Replacements in a minibinder against a bacterial periplasmic protein

The target was a bacterial periplasmic protein, possibly a single domain of it.

Target sequence: MKKLSSIFLALSISLIASETQTRTGTFPEKEMKTQNKEIAQMVAKEISSTLPQIIDKYTTLSSVKNNDTTLVYTFEINTGVKSDETVQKEDRTRMKQAVTTGICQSSRKFLEAGINTSYVYVSAKTKVRLFQFDIAQKDCPTNIN

Starting binder sequence: QELEEILKEIVKHFKDQFEELKEEAEEEEDDDDDGFLDRIAHVQNIFFFLLEILDRLVDRVIQ

Modelled complex:
Amino acid sequence: MKKLSSIFLALSISLIASETQTRTGTFPEKEMKTQNKEIAQMVAKEISSTLPQIIDKYTTLSSVKNNDTTLVYTFEINTGVKSDETVQKEDRTRMKQAVTTGICQSSRKFLEAGINTSYVYVSAKTKVRLFQFDIAQKDCPTNIN
Amino acid sequence: QELEEILKEIVKHFKDQFEELKEEAEEEEDDDDDGFLDRIAHVQNIFFFLLEILDRLVDRVIQ
Repeated sequence: MKKLSSIFLALSISLIASETQTRTGTFPEKEMKTQNKEIAQMVAKEISSTLPQIIDKYTTLSSVKNNDTTLVYTFEINTGVKSDETVQKEDRTRMKQAVTTGICQSSRKFLEAGINTSYVYVSAKTKVRLFQFDIAQKDCPTNIN
Repeated sequence: QELEEILKEIVKHFKDQFEELKEEAEEEEDDDDDGFLDRIAHVQNIFFFLLEILDRLVDRVIQ
């Protein structure tokens, strides 16, 4: 007697696989946070393999990293004839609004899952931080129309 | 594994789209100081549109 050990072993494997796949539901905060971190890490690694990526004459995506569950994109800005201080002081209300709208549309599922985004802009020459936008789901009004 | 393969395809798509964006930006020239941040925002929104493809992939994984 005792071939039952083989049956229990197969059941255990099924439970492990099922648990891993089904735990992404509803609001188990700890499990979602762990999964979100792994997703952010993978996204950062895959995008980083193509970096630096020139986006236009003045903008290069130089880094994508995760800080826990936040994806951090760093852009190097060629400020041209403008000093870093001038760019730091410019009114960026229109830019922030346009960027927030675009991020909320393009990263809605990321933000809904709790993967936040941060967009850091540094001087290409000096690496001094020019400005930064942090966008989370709360920054995306669902009733804007 | 499936996620990783799809991510590689999307990253390849990013690279192709960035090359197209770079060529377009090189031909178009800015010249307005008030427009510096607005131009960056415009290009950023194109970049964010490419991220939408990645966003749809994450939705499948997160479920």

Nothing was measured in the lab; every structure and outcome was a computed prediction.

Step 1. Phe47→Met and Phe49→Trp were made together in the binder's second helix. The starting design had no reliable placement on the target, so neither phenylalanine had known contacts. The pair came out behind in the prediction, and the start remained the running best. The variant had no reliable placement either, and the effect of the flexible methionine could not be separated from that of the larger tryptophan.

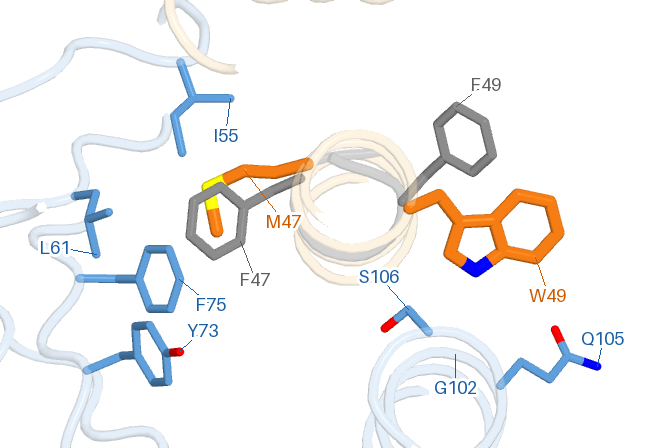
Binder replacements Phe47→Met and Phe49→Trp with target Leu61, Tyr73, Phe75 and Ser106, showing old side chains in gray, new ones in orange and target residues in blue. These views use one predicted model apiece and draw its polar contacts as dashes; the description keeps to bonds found in a majority of the models.

Step 2. Ile62→Thr put a smaller, polar side chain at the end of the binder's second helix, where the isoleucine had no assignable partner. The calculation rated the two designs about equally, and the replacement was not kept. The binding position was still uncertain.

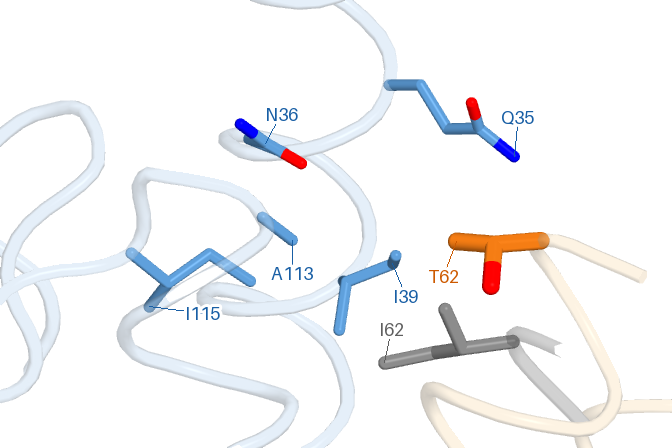
Binder Ile62→Thr with target Gln35, Asn36, Ile39, Ala113 and Ile115.

Step 3. Leu37→Phe exchanged a branched hydrophobic side chain for an aromatic ring near the beginning of the binder's second helix. What the leucine touched was unknown. Predicted binding hardly moved, so leucine stayed. The added surface did not settle the binder on the target.

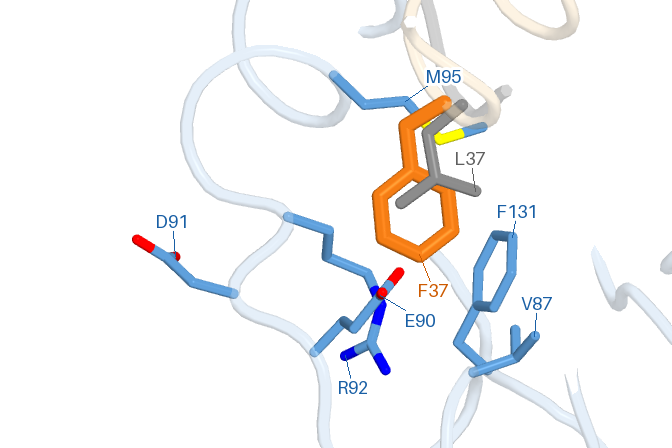
Binder Leu37→Phe with target Glu90, Arg92, Met95 and Phe131.

Step 4. Val58→Tyr added a ring and a hydroxyl late in the binder's second helix, replacing a valine with no established contacts. The prediction was essentially unchanged, and the start was retained. With no dependable model of the complex, this said little about how much room the position had.

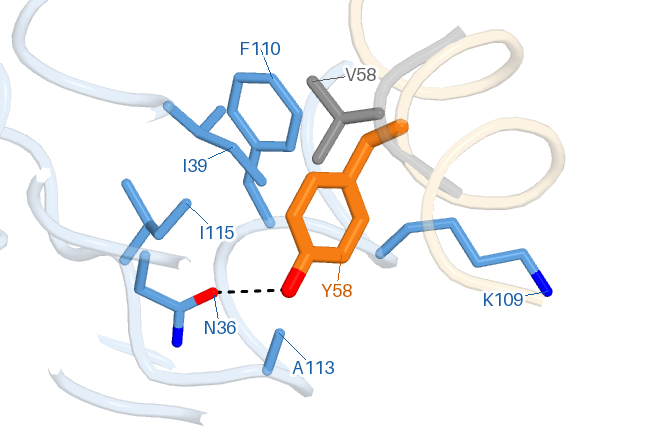
Binder Val58→Tyr with target Ile39, Lys109, Phe110 and Ala113.

Step 5. Glu26→Gln removed one negative charge from an acidic stretch of the binder's first helix. The glutamate had no known target partner. Neither form was preferred by the calculation, and the replacement was set aside. The binder still lacked a well-defined position.

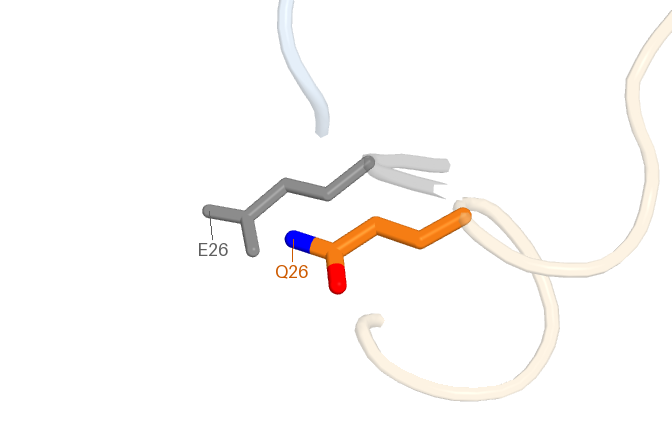
Binder Glu26→Gln, with no target residue near enough to be drawn.

Step 6. Asp38→Tyr replaced a short acidic side chain, whose contacts were likewise unresolved, with a large neutral one early in the binder's second helix. The variant was predicted to bind more weakly and was dropped. Lost charge or added bulk could have been responsible, but there were no trustworthy contacts to decide between them.

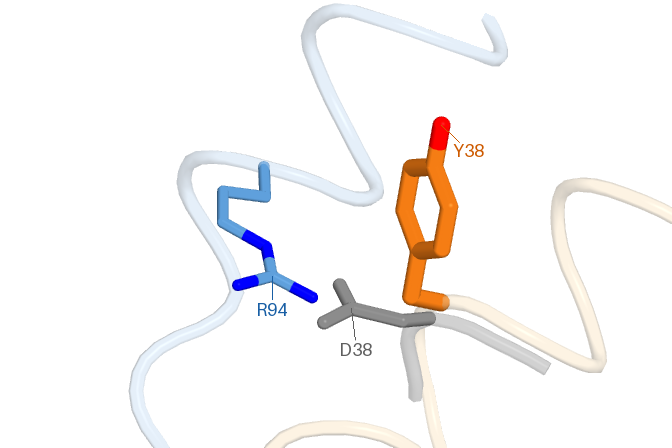
Binder Asp38→Tyr with target Arg94.

Step 7. Phe48→Tyr and Leu54→Phe enlarged two side chains along the binder's second helix, neither of which had a defined partner. The calculation disfavored the combination, leaving the start as the running best. The placement remained doubtful, and the loss could not be assigned to either replacement alone.

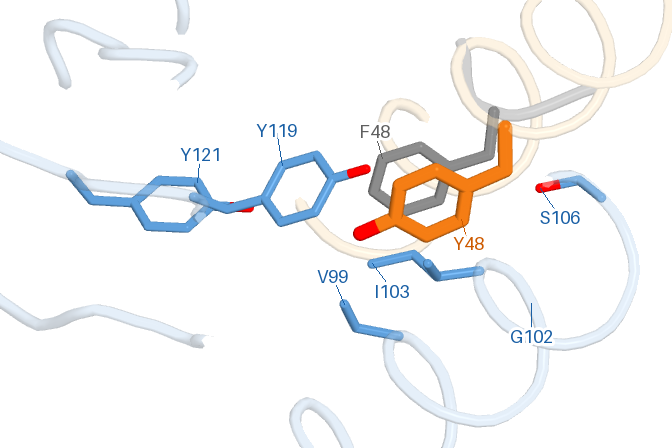
Binder Phe48→Tyr with target Gly102, Ile103, Ser106 and Tyr119.

Step 8. Gln44→Tyr swapped a flexible amide for an aromatic ring in the middle of the binder's second helix. The glutamine's contacts could not be determined. This design fell behind in the prediction and was discarded. It also failed to dock convincingly, so no contacts explained the result.

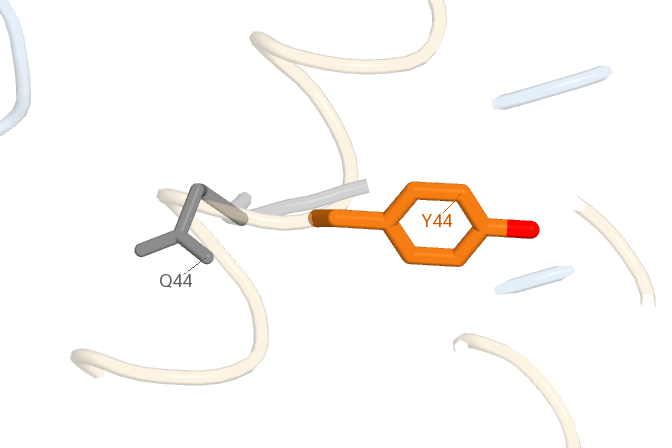
Binder Gln44→Tyr, with the old binder laid onto the new pose and no target residue near enough to be drawn.

Step 9. Leu7→Val in the binder's first helix and Phe48→Ala in its second made two hydrophobic side chains smaller. Neither original residue had known contacts. The modelled interface improved greatly, and this design became the running best. The binder now had a credible position, with its Val7 against target Met42 and Val43 and the backbone of its Ala48 hydrogen-bonded to target Ser106. A backbone contact requires a close approach, which the phenylalanine ring may have obstructed. That was only an inference, since Val7 arrived in the same step and could have contributed as much.

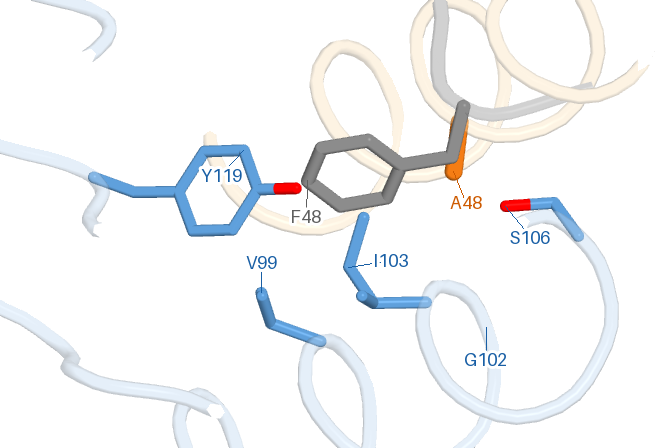
Binder Phe48→Ala with target Val99, Gly102, Ile103, Ser106 and Tyr119.

Step 10. Ala48→Val and Leu57→Pro were combined in the binder's second helix. Ala48 had made the backbone hydrogen bond to target Ser106, and Leu57 had rested on target Phe110. The pair was predicted to bind more weakly, and neither was kept. Val48 preserved the hydrogen bond and added packing on target Gly102, Ile103 and Tyr119, whereas Pro57 made no lasting target contact. Binder Gln44 gained contact with target Tyr119 and Tyr121, while binder Ile40 left Tyr121. Proline lacks the backbone NH that a helix needs, making it a likely cause, although crowding by valine could not be excluded.

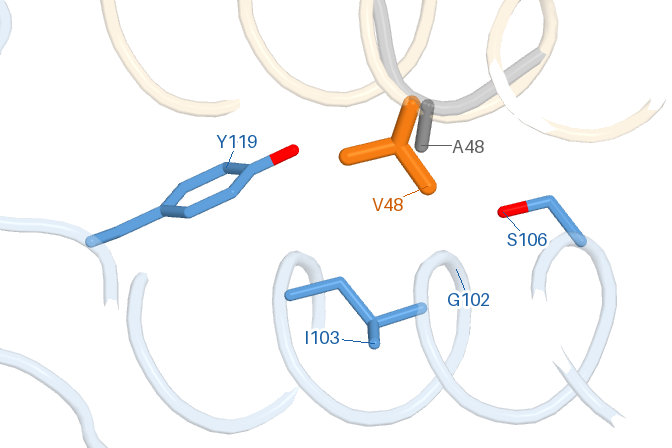
Binder Ala48→Val with target Gly102, Ile103, Ser106 and Tyr119.

Step 11. Phe18→Leu and Asn45→Val altered one position in each binder helix. Phe18 had lain against target Gln53, Ile55 and Leu61, while Asn45 had only grazed target Ala98, Val99 and Gly102. The new design came out ahead in the prediction, and both replacements were carried forward. Leu18 kept Gln53 and Ile55, and Val45 sat on Ala98. Binder Gln44 gained packing on target Tyr121, and binder Ala48 on target Gly102. Binder Glu4, Ile40 and Val43 lost their respective contacts with target Met42, Tyr121 and Thr59. Valine plausibly suited the small nonpolar patch better than an amide, and leucine may have eased the fit, but neither was tested alone.

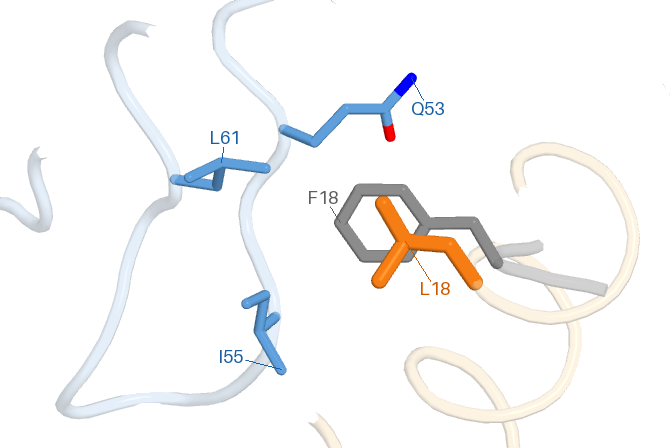
Binder Phe18→Leu with target Gln53, Ile55 and Leu61.

Step 12. Asp55→Asn neutralized a side chain in the binder's second helix while preserving its shape. The aspartate had packed against target Ser106, Ser107 and Lys109 and hydrogen-bonded to the backbone of Lys109 and Phe110. The modelled interface deteriorated, so aspartate stayed. Asn55 still touched target Ser107 and Lys109, but its backbone partners were now Ser106 and Phe110; binder Val58 also picked up target Ala113. A carboxylate can accept hydrogen bonds from backbone NH groups through both oxygens, and it probably matched this site better than an amide, especially beside the positive Lys109.

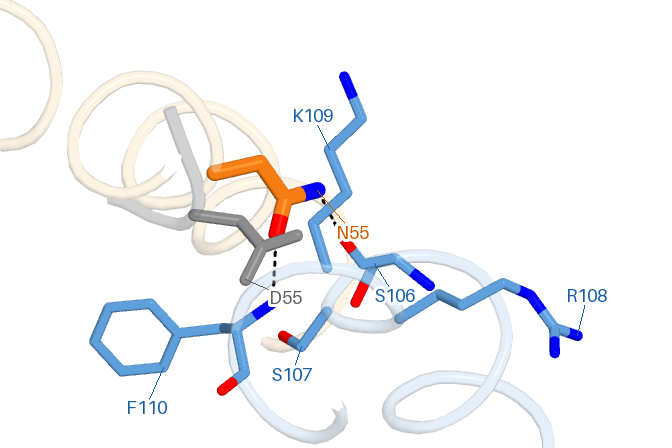
Binder Asp55→Asn with target Ser106, Ser107, Arg108, Lys109 and Phe110, the old binder laid onto the new pose.

Step 13. Asp31→Tyr was made in the acidic loop between the binder's helices, where the aspartate had no persistent target contact. The two designs came out level in the prediction, and the running best stood. Tyrosine found no partner either, which suggested that this position mattered little to the interface.

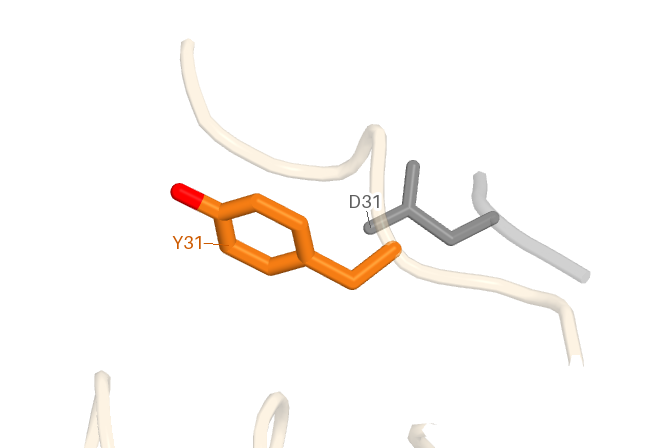
Binder Asp31→Tyr, with no target residue near enough to be drawn.

Step 14. Lys15→Leu replaced a long, charged side chain in the binder's first helix. The lysine had hydrogen-bonded to target Ser49 and the backbone of target Glu46, and had packed on target Thr50. The calculation favored the replacement, which joined the running best. Leu15 retained only the packing on Thr50. Exposed hydrogen bonds compete with water and require a flexible lysine to hold still, so a helix-friendly hydrophobic side chain may have been worth more than the bonds it displaced.

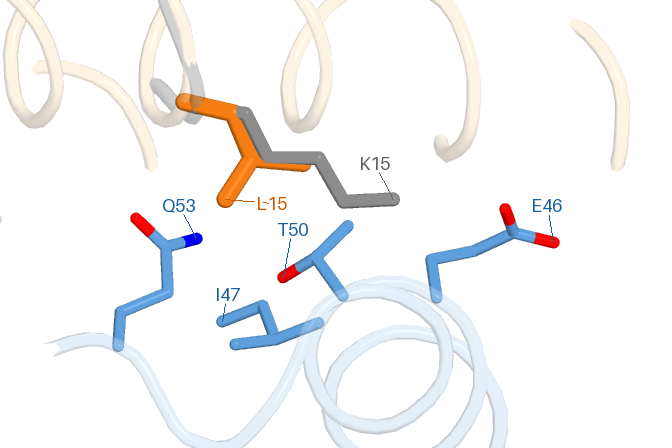
Binder Lys15→Leu with target Glu46, Ile47, Thr50 and Gln53, the old binder laid onto the new pose.

Step 15. Glu2→Thr removed a negative charge near the binder's N-terminus, at a position with no regular target contact. The variant was predicted to bind more tightly and became the running best. Thr2 did not engage the target either. Far along the chain, however, binder Asp30 gained a salt bridge with target Lys57 and a hydrogen bond to target Tyr58. These may have contributed, but the contacts did not explain how the replacement brought them about.

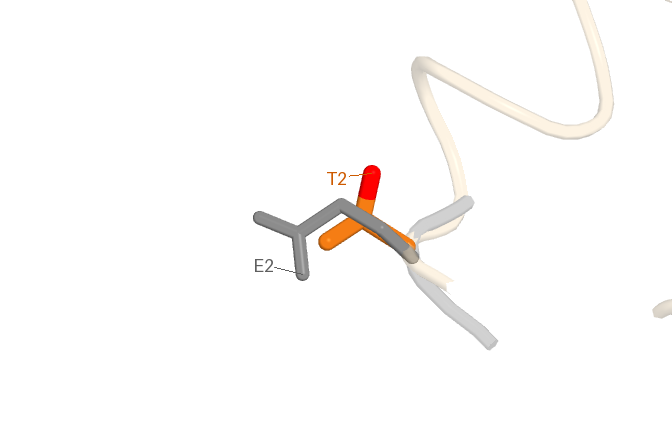
Binder Glu2→Thr, with no target residue near enough to be drawn.

Step 16. Val45→Phe enlarged the side chain in the binder's second helix that had been sitting on target Ala98. It was disfavored by the calculation, and valine was retained. Phe45 touched target Gly102 instead, and binder Asp30 lost both its salt bridge to target Lys57 and its hydrogen bond to target Tyr58. The ring was probably too large for this shallow stretch of target helix and may have shifted the binder enough to disturb the loop.

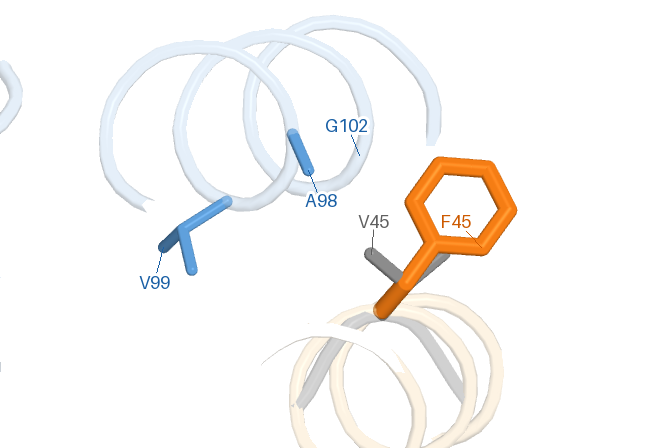
Binder Val45→Phe with target Ala98, Val99 and Gly102.

Step 17. Gln44→Gly removed a side chain from the binder's second helix that had packed on target Phe75 and Tyr121 and hydrogen-bonded to Tyr121. Predicted binding stayed about the same, and the replacement was not adopted. The glycine backbone hydrogen-bonded to target Tyr119. Binder Ile40 regained target Tyr121 and binder Val43 reached target Ile55 and Thr59, while binder Leu51 lost target Tyr119. The neighbors apparently compensated for the missing glutamine. Taken with the less certain tyrosine result in step 8, this suggested that the position tolerated lost bulk better than added bulk.

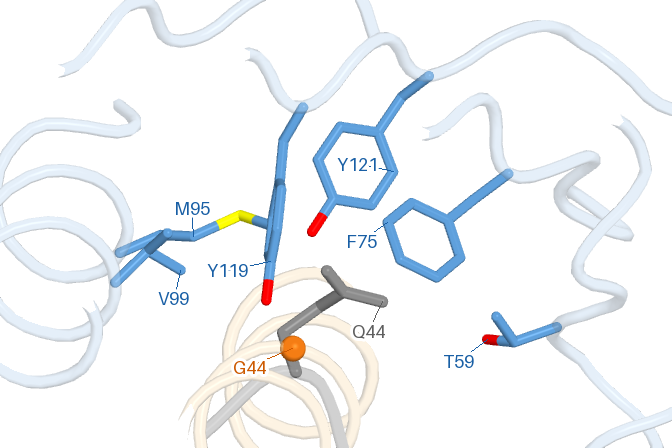
Binder Gln44→Gly with target Thr59, Phe75, Tyr119 and Tyr121.

Step 18. Val43→Ile added one carbon to a side chain in the binder's second helix that had only brushed target Ile55 and Asp56. The modelled interface was neither better nor worse to any real extent, so valine stayed. Ile43 packed more fully on both target residues, but a little extra contact at a partly polar spot seemed to bring no net benefit.

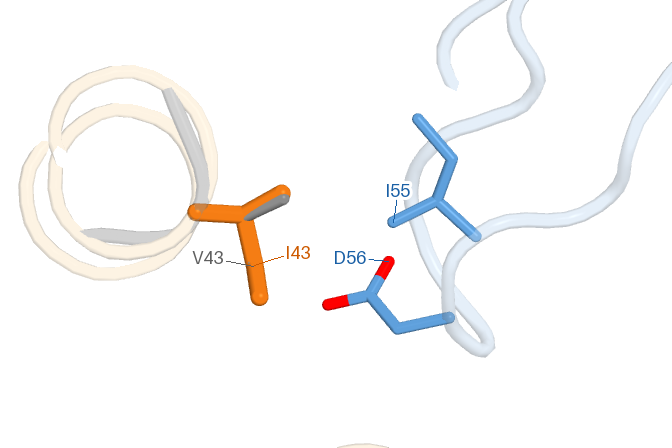
Binder Val43→Ile with target Ile55 and Asp56.

The best design overall was the one from step 15, carrying Glu2→Thr, Leu7→Val, Lys15→Leu, Phe18→Leu, Asn45→Val and Phe48→Ala. It came out far ahead of the start in the prediction, with a confidently modelled interface.

Final binder sequence: QTLEEIVKEIVKHFLDQLEELKEEAEEEEDDDDDGFLDRIAHVQVIFAFLLEILDRLVDRVIQ

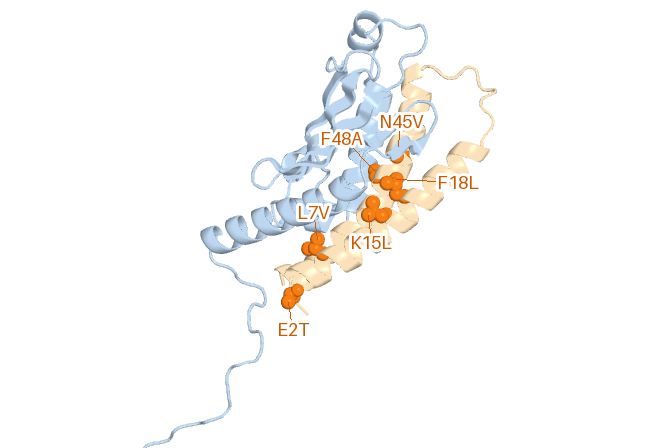
The final complex, with the target in pale blue, the binder in pale orange and the side chains that differ from the start as orange spheres.

For this target, the predictions favored two largely hydrophobic helical faces. On the binder's first helix, Leu3, Val7, Val11, Phe14 and Leu15 followed the target helix from Glu38 to Thr50, while Leu18 and Leu21 covered target Ile55. On the second, binder Phe36, Leu37 and Ile40 covered a patch including target Ile77, Met95 and Phe131, and binder Phe47 and Leu51 met the aromatic target strands at Tyr73, Phe75 and Tyr119. Binder Leu54, Leu57 and Val58 gathered around target Phe110, and binder Val61 and Ile62 lay on target Ile39. Many of these positions were never varied, so their roles rested on the model alone.

Where the binder crossed target Ala98, Gly102 and Ser106, the predictions favored compact side chains, namely Val45 and Ala48, though each was introduced with another replacement. At binder position 15, leucine was preferred to a hydrogen-bonding lysine. The best-supported polar feature was binder Asp55 against the backbone of target Lys109 and Phe110. Binder Asp30, Asp38 and Asp59 added modelled salt bridges to target Lys57, Arg94 and Lys109, respectively.

The predictions argued against a large ring at binder position 45 and against neutralizing Asp55. On less direct evidence, they also discouraged aromatic side chains at binder positions 38, 44 and 48, and proline within the second helix.